Scientist: The target is a DUF4354 domain-containing protein from Enterobacterales, possibly just one domain of it: MKMSYVICSALLALTTISAHASPVKTPDLRIDAFKKEQGALAQRGELLYEVVFDVNVANLQNEDFKMPKSCFILSDEKGNKVVSSGISANLLMHYGGLDSKEGIVMFTSKDKNIYDMSLVRWSSTGCQSNTAKG

The starting binder is a nanobody: QVQLVESGGGSVQPGGSLRLSCVVSGYNSNWPIIGWFRQVPGKGLEWVSGINWDSGTTYYADSVKGRFTISQDNAKNTVYLQMNSLKPEDTAMYYCAAFRELDGYFVPSDYWGKGTQVTVSS

Where do they meet?

Colleague: Mainly at the nanobody's CDR3, which lies against target strands carrying V52, I104 and M106, with K36, E37 and E50 supplying charge. The framework touches the target's helical A89 and L92. Numbering runs sequentially along each chain, not by an antibody scheme. All structures and binding outcomes here are predictions, with no measured affinities behind them.

Scientist: What does L102→Y in CDR3 do?

Colleague: It is predicted to strengthen binding. Leucine rests on the target's V52, I104 and M106. Tyrosine keeps those contacts, extends to K36 and E37, and hydrogen-bonds to E37, so the gain plausibly comes from covering more surface. This variant becomes the incumbent, the best design so far.

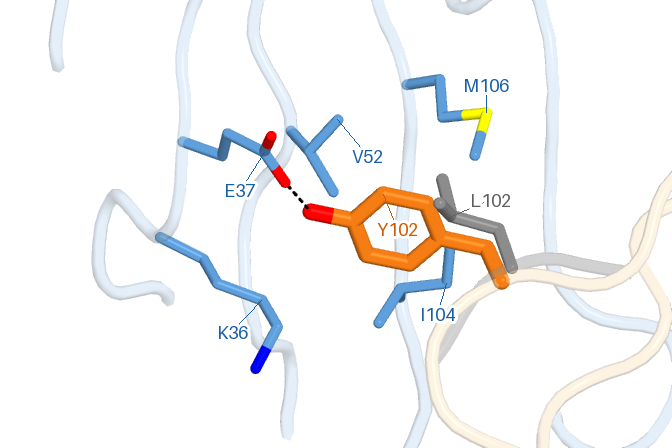
L102→Y beside K36, E37, V52, I104 and M106, with the old side chain gray, the new one orange and target residues blue. In every panel, a dashed line is a polar contact in that particular model; some don't hold up in repeat predictions, and the text doesn't count them.

Scientist: And W31→F + Y102→I?

Colleague: That variant is expected to be a much weaker binder. Isoleucine loses the target's E37, the pose moves, and binder F106 loses its backbone hydrogen bond to target A89. In CDR1, position 31 trades a glancing contact with S85 and G86 for one with M106. Either mutation could be responsible, and neither is kept.

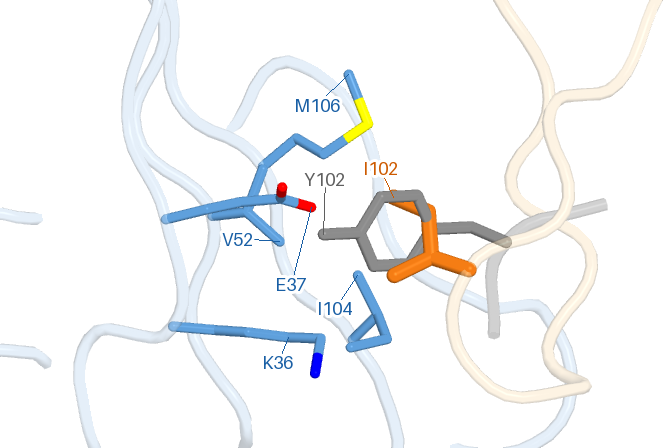
Y102→I with the target's K36, E37, V52, I104 and M106.

Scientist: What about N30→K in CDR1?

Colleague: Predicted binding is essentially unchanged. Asparagine only brushes the target's L41 and Q43, while lysine forms a salt bridge with E50. Exposed ion pairs often gain little over contact with water, which may apply here. The incumbent stays.

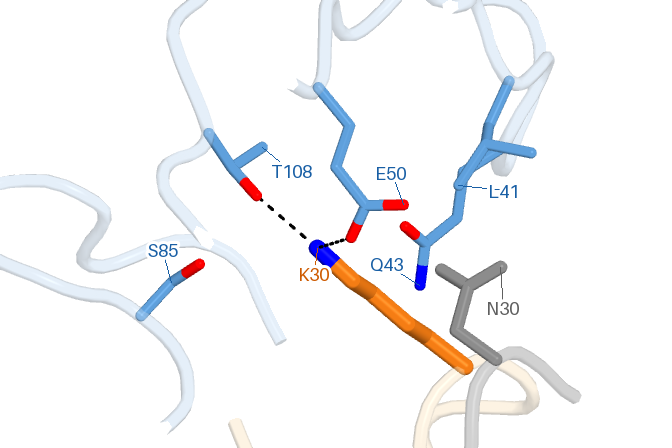
N30→K near the target's L41, Q43 and E50.

Scientist: How does Y102→F + F106→I fare, both in CDR3?

Colleague: It is predicted to bind better, and becomes the incumbent. The pose shifts, but phenylalanine touches the same target residues as tyrosine, without the hydrogen bond to E37. That suggests the ring matters more than the hydroxyl. Isoleucine keeps the backbone bond to A89. The contacts don't show which mutation brings the gain.

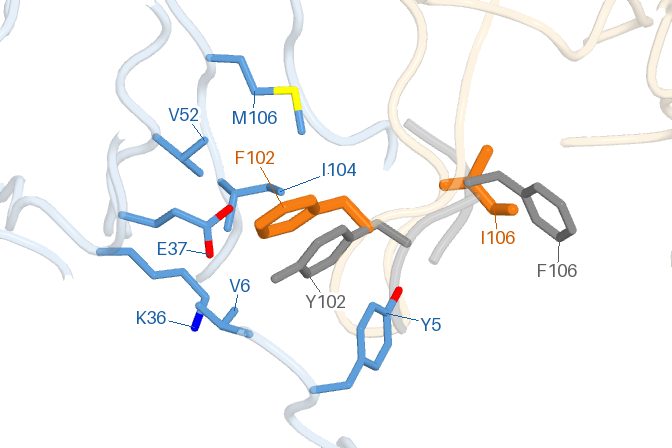
Y102→F + F106→I, with the old binder laid onto the new pose, near target residues including K36, E37, V52, I104 and M106.

Scientist: What happens with D103→N + Y105→M in the same loop?

Colleague: The pair is expected to reduce affinity sharply, so it is dropped. In the incumbent, D103 forms a salt bridge with the target's K36, and Y105 lies against S88, N90, G103 and I104. With both the charge and the ring removed, no reliable binding arrangement emerges, and the two losses can't be separated.

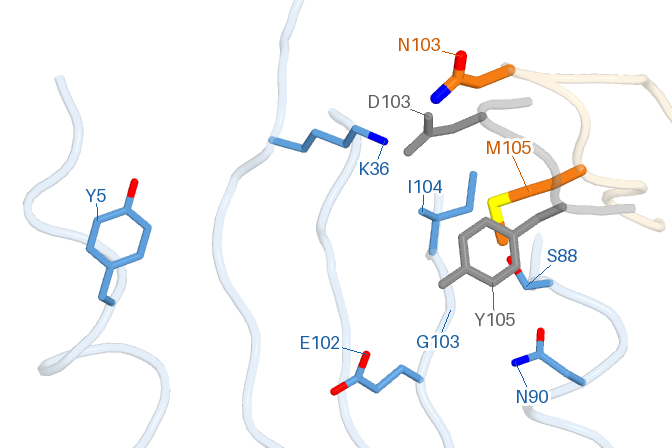
D103→N + Y105→M with the target's K36, S88, N90, E102, G103 and I104.

Scientist: And Y105→Q alone?

Colleague: This is predicted to weaken binding greatly. Glutamine hydrogen-bonds to the target's S88 but gives up tyrosine's broad packing. The binder moves: I106 loses its backbone bond to A89, V107 leaves S88, and W112 meets the target's K69. The ring probably helps seat the whole loop, so Y105 stays.

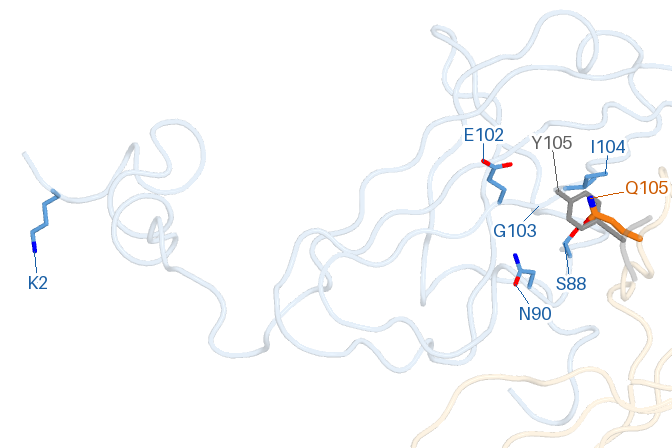
Y105→Q among the target's S88, N90, E102, G103 and I104.

Scientist: What does F99→L do in CDR3?

Colleague: It is expected to enhance affinity, and is carried forward. Neither side chain makes a lasting contact with the target, though framework F37 regains the contact with target A89 that it has in the starting design. The effect may be indirect, through how the loop sits, but the contacts leave that open.

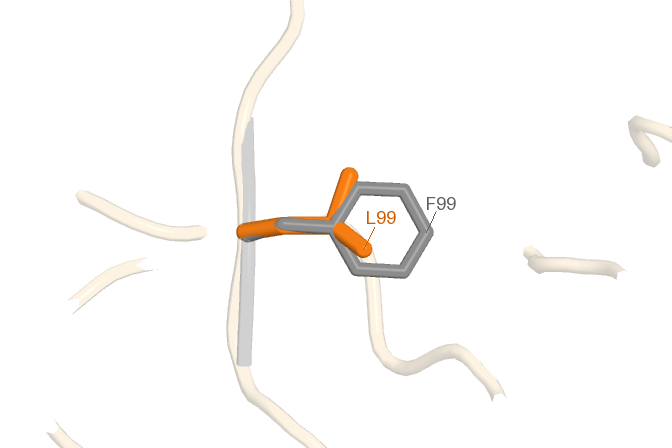
F99→L, with no target residue close enough to be drawn.

Scientist: How about I106→L + P108→A, further along CDR3?

Colleague: This variant is predicted to bind better and takes over as the incumbent. Both positions keep their backbone hydrogen bonds, 106 to the target's A89 and 108 to I87. Alanine gives up proline's packing on S88 and A89, binder W112 gains contact with L92, and W31 leaves M106. The loop may settle more comfortably, though neither mutation can be credited alone.

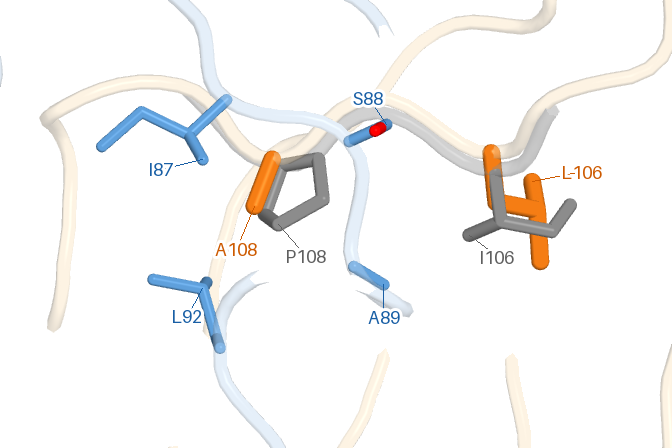
I106→L + P108→A beside the target's I87, S88, A89 and L92.

Scientist: And R100→K + F102→Y in that loop?

Colleague: Expected affinity holds about level. Lysine still touches the target's M106 but loses arginine's salt bridge with E50, while tyrosine restores the hydrogen bond to E37. The changes may offset each other, or both may matter little. Neither is adopted.

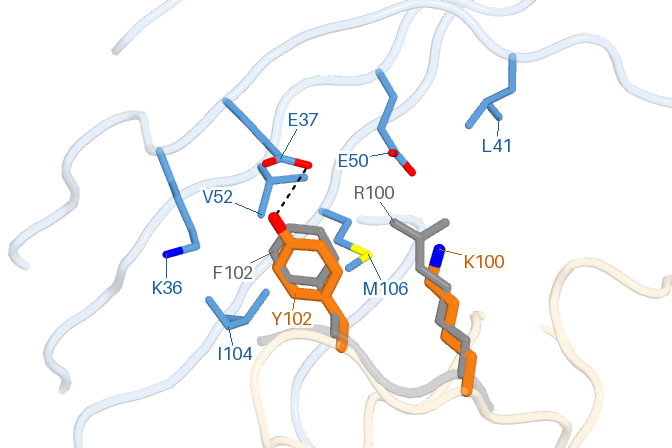
R100→K + F102→Y with target residues including E37, E50, V52, I104 and M106.

Scientist: What about F102→L + A108→P?

Colleague: Restoring those starting residues is predicted to weaken binding severely. Leucine holds only the target's I104 and M106, losing K36, E37 and V52. Proline touches A89, but the backbone bond to I87 disappears. In the shifted pose, binder R100 leaves M106, V107 leaves I87, and D103 trades an acidic neighbor, D54, for another, E37. This fits a preference for a ring at 102, although proline may contribute. The incumbent stands.

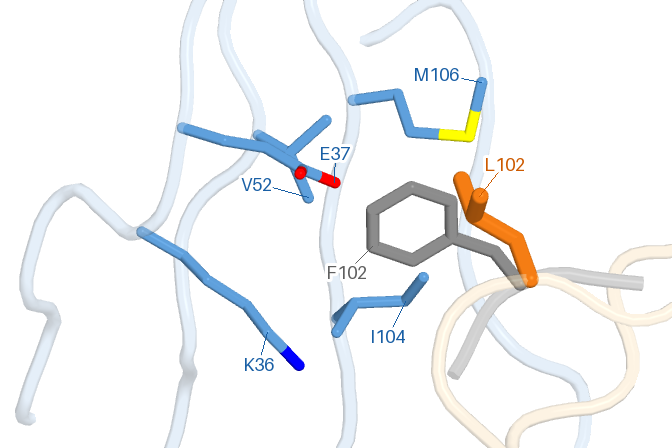
F102→L with the target's K36, E37, V52, I104 and M106.

Scientist: What comes of Y111→L, at the end of CDR3?

Colleague: It is predicted to bind about as well, and is not kept. Tyrosine only grazes the target's N130 and leucine makes no persistent contact, so there seems little to lose.

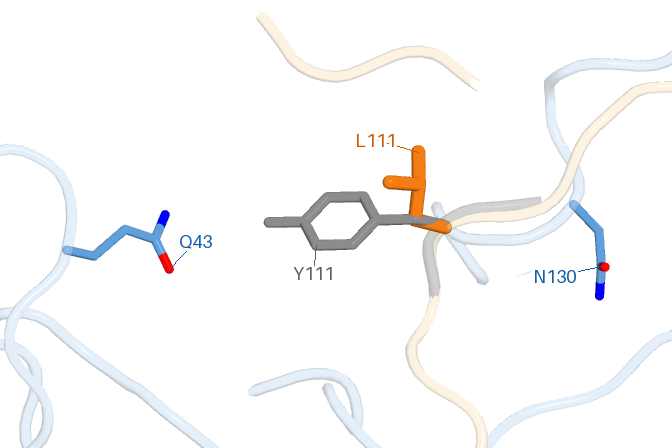
Y111→L near the target's Q43 and N130.

Scientist: And S109→P, also in CDR3?

Colleague: Here we get what is expected to be a far weaker binder, so serine stays. Both residues just skim the target's S85 and G86, but binder D110 loses its backbone bond to S85, and W112 loses L92. Proline restricts backbone geometry and may distort this stretch.

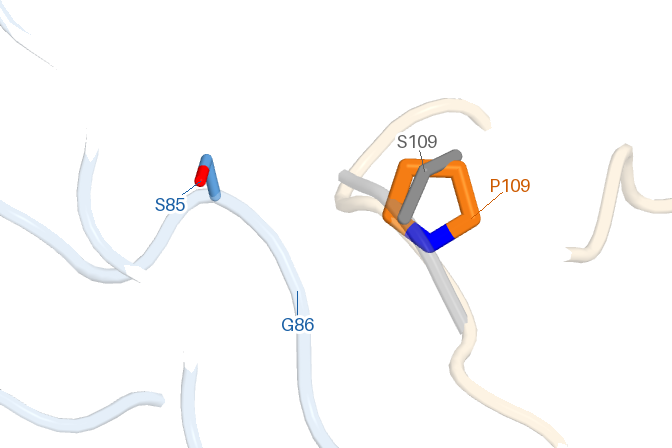
S109→P beside the target's S85 and G86.

Scientist: How does N30→L + F102→Y compare?

Colleague: Predicted binding hardly changes. In the incumbent, N30 now lies against the target's L41 and hydrogen-bonds to the backbone of A42. Leucine keeps only the L41 contact, and tyrosine again adds its bond to E37. Position 30 appears tolerant, and the incumbent remains.

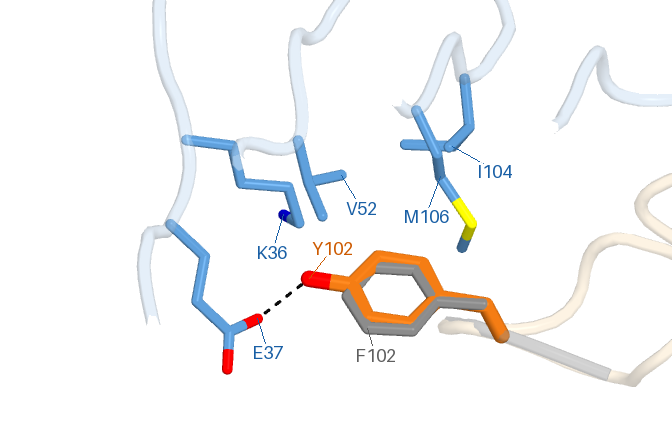
F102→Y with the target's K36, E37, V52, I104 and M106.

Scientist: What does D110→L in CDR3 do?

Colleague: It leaves expected affinity much the same and is not adopted. The backbone bond to the target's S85 gives way to packing on S85 and S129, and binder Y105 gains a hydrogen bond to the backbone of target E102. The S85 bond thus looks replaceable, so its loss alone may not explain the result with proline at 109.

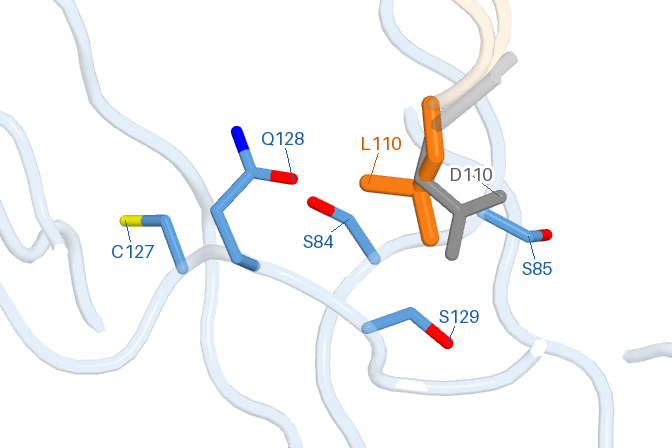
D110→L near the target's S84, S85 and S129.

Scientist: And S109→T?

Colleague: That is predicted to bind worse. Threonine touches the target's S85 and G86 as lightly as serine does, and Y105 gains the bond to E102, so the contacts don't explain the decline. Like proline, a branched residue may constrain the backbone here. Serine is retained.

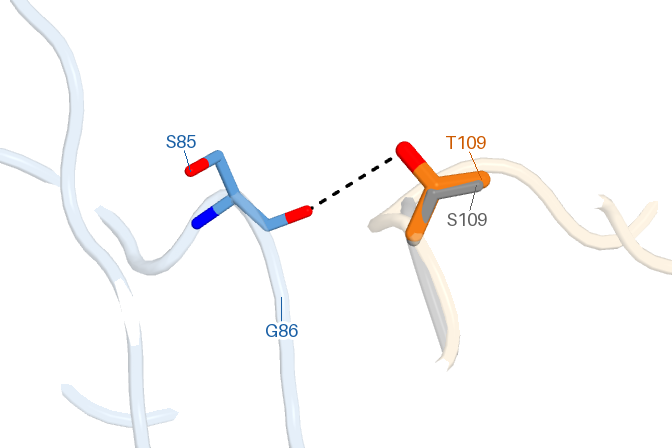
S109→T beside the target's S85 and G86.

Scientist: Which design comes out best overall?

Colleague: The one carrying F99→L + L102→F + F106→L + P108→A. It is predicted to bind far better than the start, with a confidently modelled interface: QVQLVESGGGSVQPGGSLRLSCVVSGYNSNWPIIGWFRQVPGKGLEWVSGINWDSGTTYYADSVKGRFTISQDNAKNTVYLQMNSLKPEDTAMYYCAALREFDGYLVASDYWGKGTQVTVSS

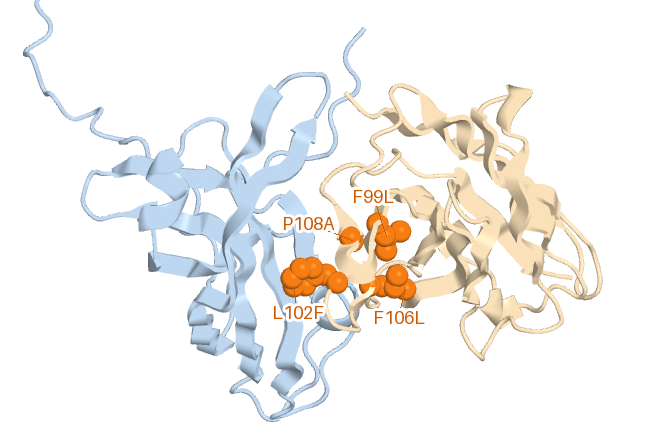
The final complex, with the target pale blue, the binder pale orange and side chains that differ from the start as orange spheres.

Scientist: So what does this target want from a binder?

Colleague: The predictions favor a CDR3 with two aromatic side chains. Phenylalanine or tyrosine at 102 covers the target's V52, I104 and M106 and reaches K36 and E37, while tyrosine at 105 spans S88, N90 and E102 to I104. Hydrophobic V107 sits on the same face, and the backbone of 106 and 108 bonds to the target's A89 and I87. The favored loop has leucine at 99 and 106, alanine at 108 and serine at 109.

Around that core, binder D103 and R100 pair with the target's K36 and E50, though neither is mutated alone. Framework F37, L45, W47 and W112 cover the target's A89, L92 and M93. Binder positions 30, 110 and 111 tolerate the substitutions tried.

The predictions argue against losing the ring at 105, against proline or threonine at 109 and, less directly, against aliphatic residues at 102. They give little reason to chase an extra hydrogen bond or salt bridge at the expense of broad packing and a well-seated loop.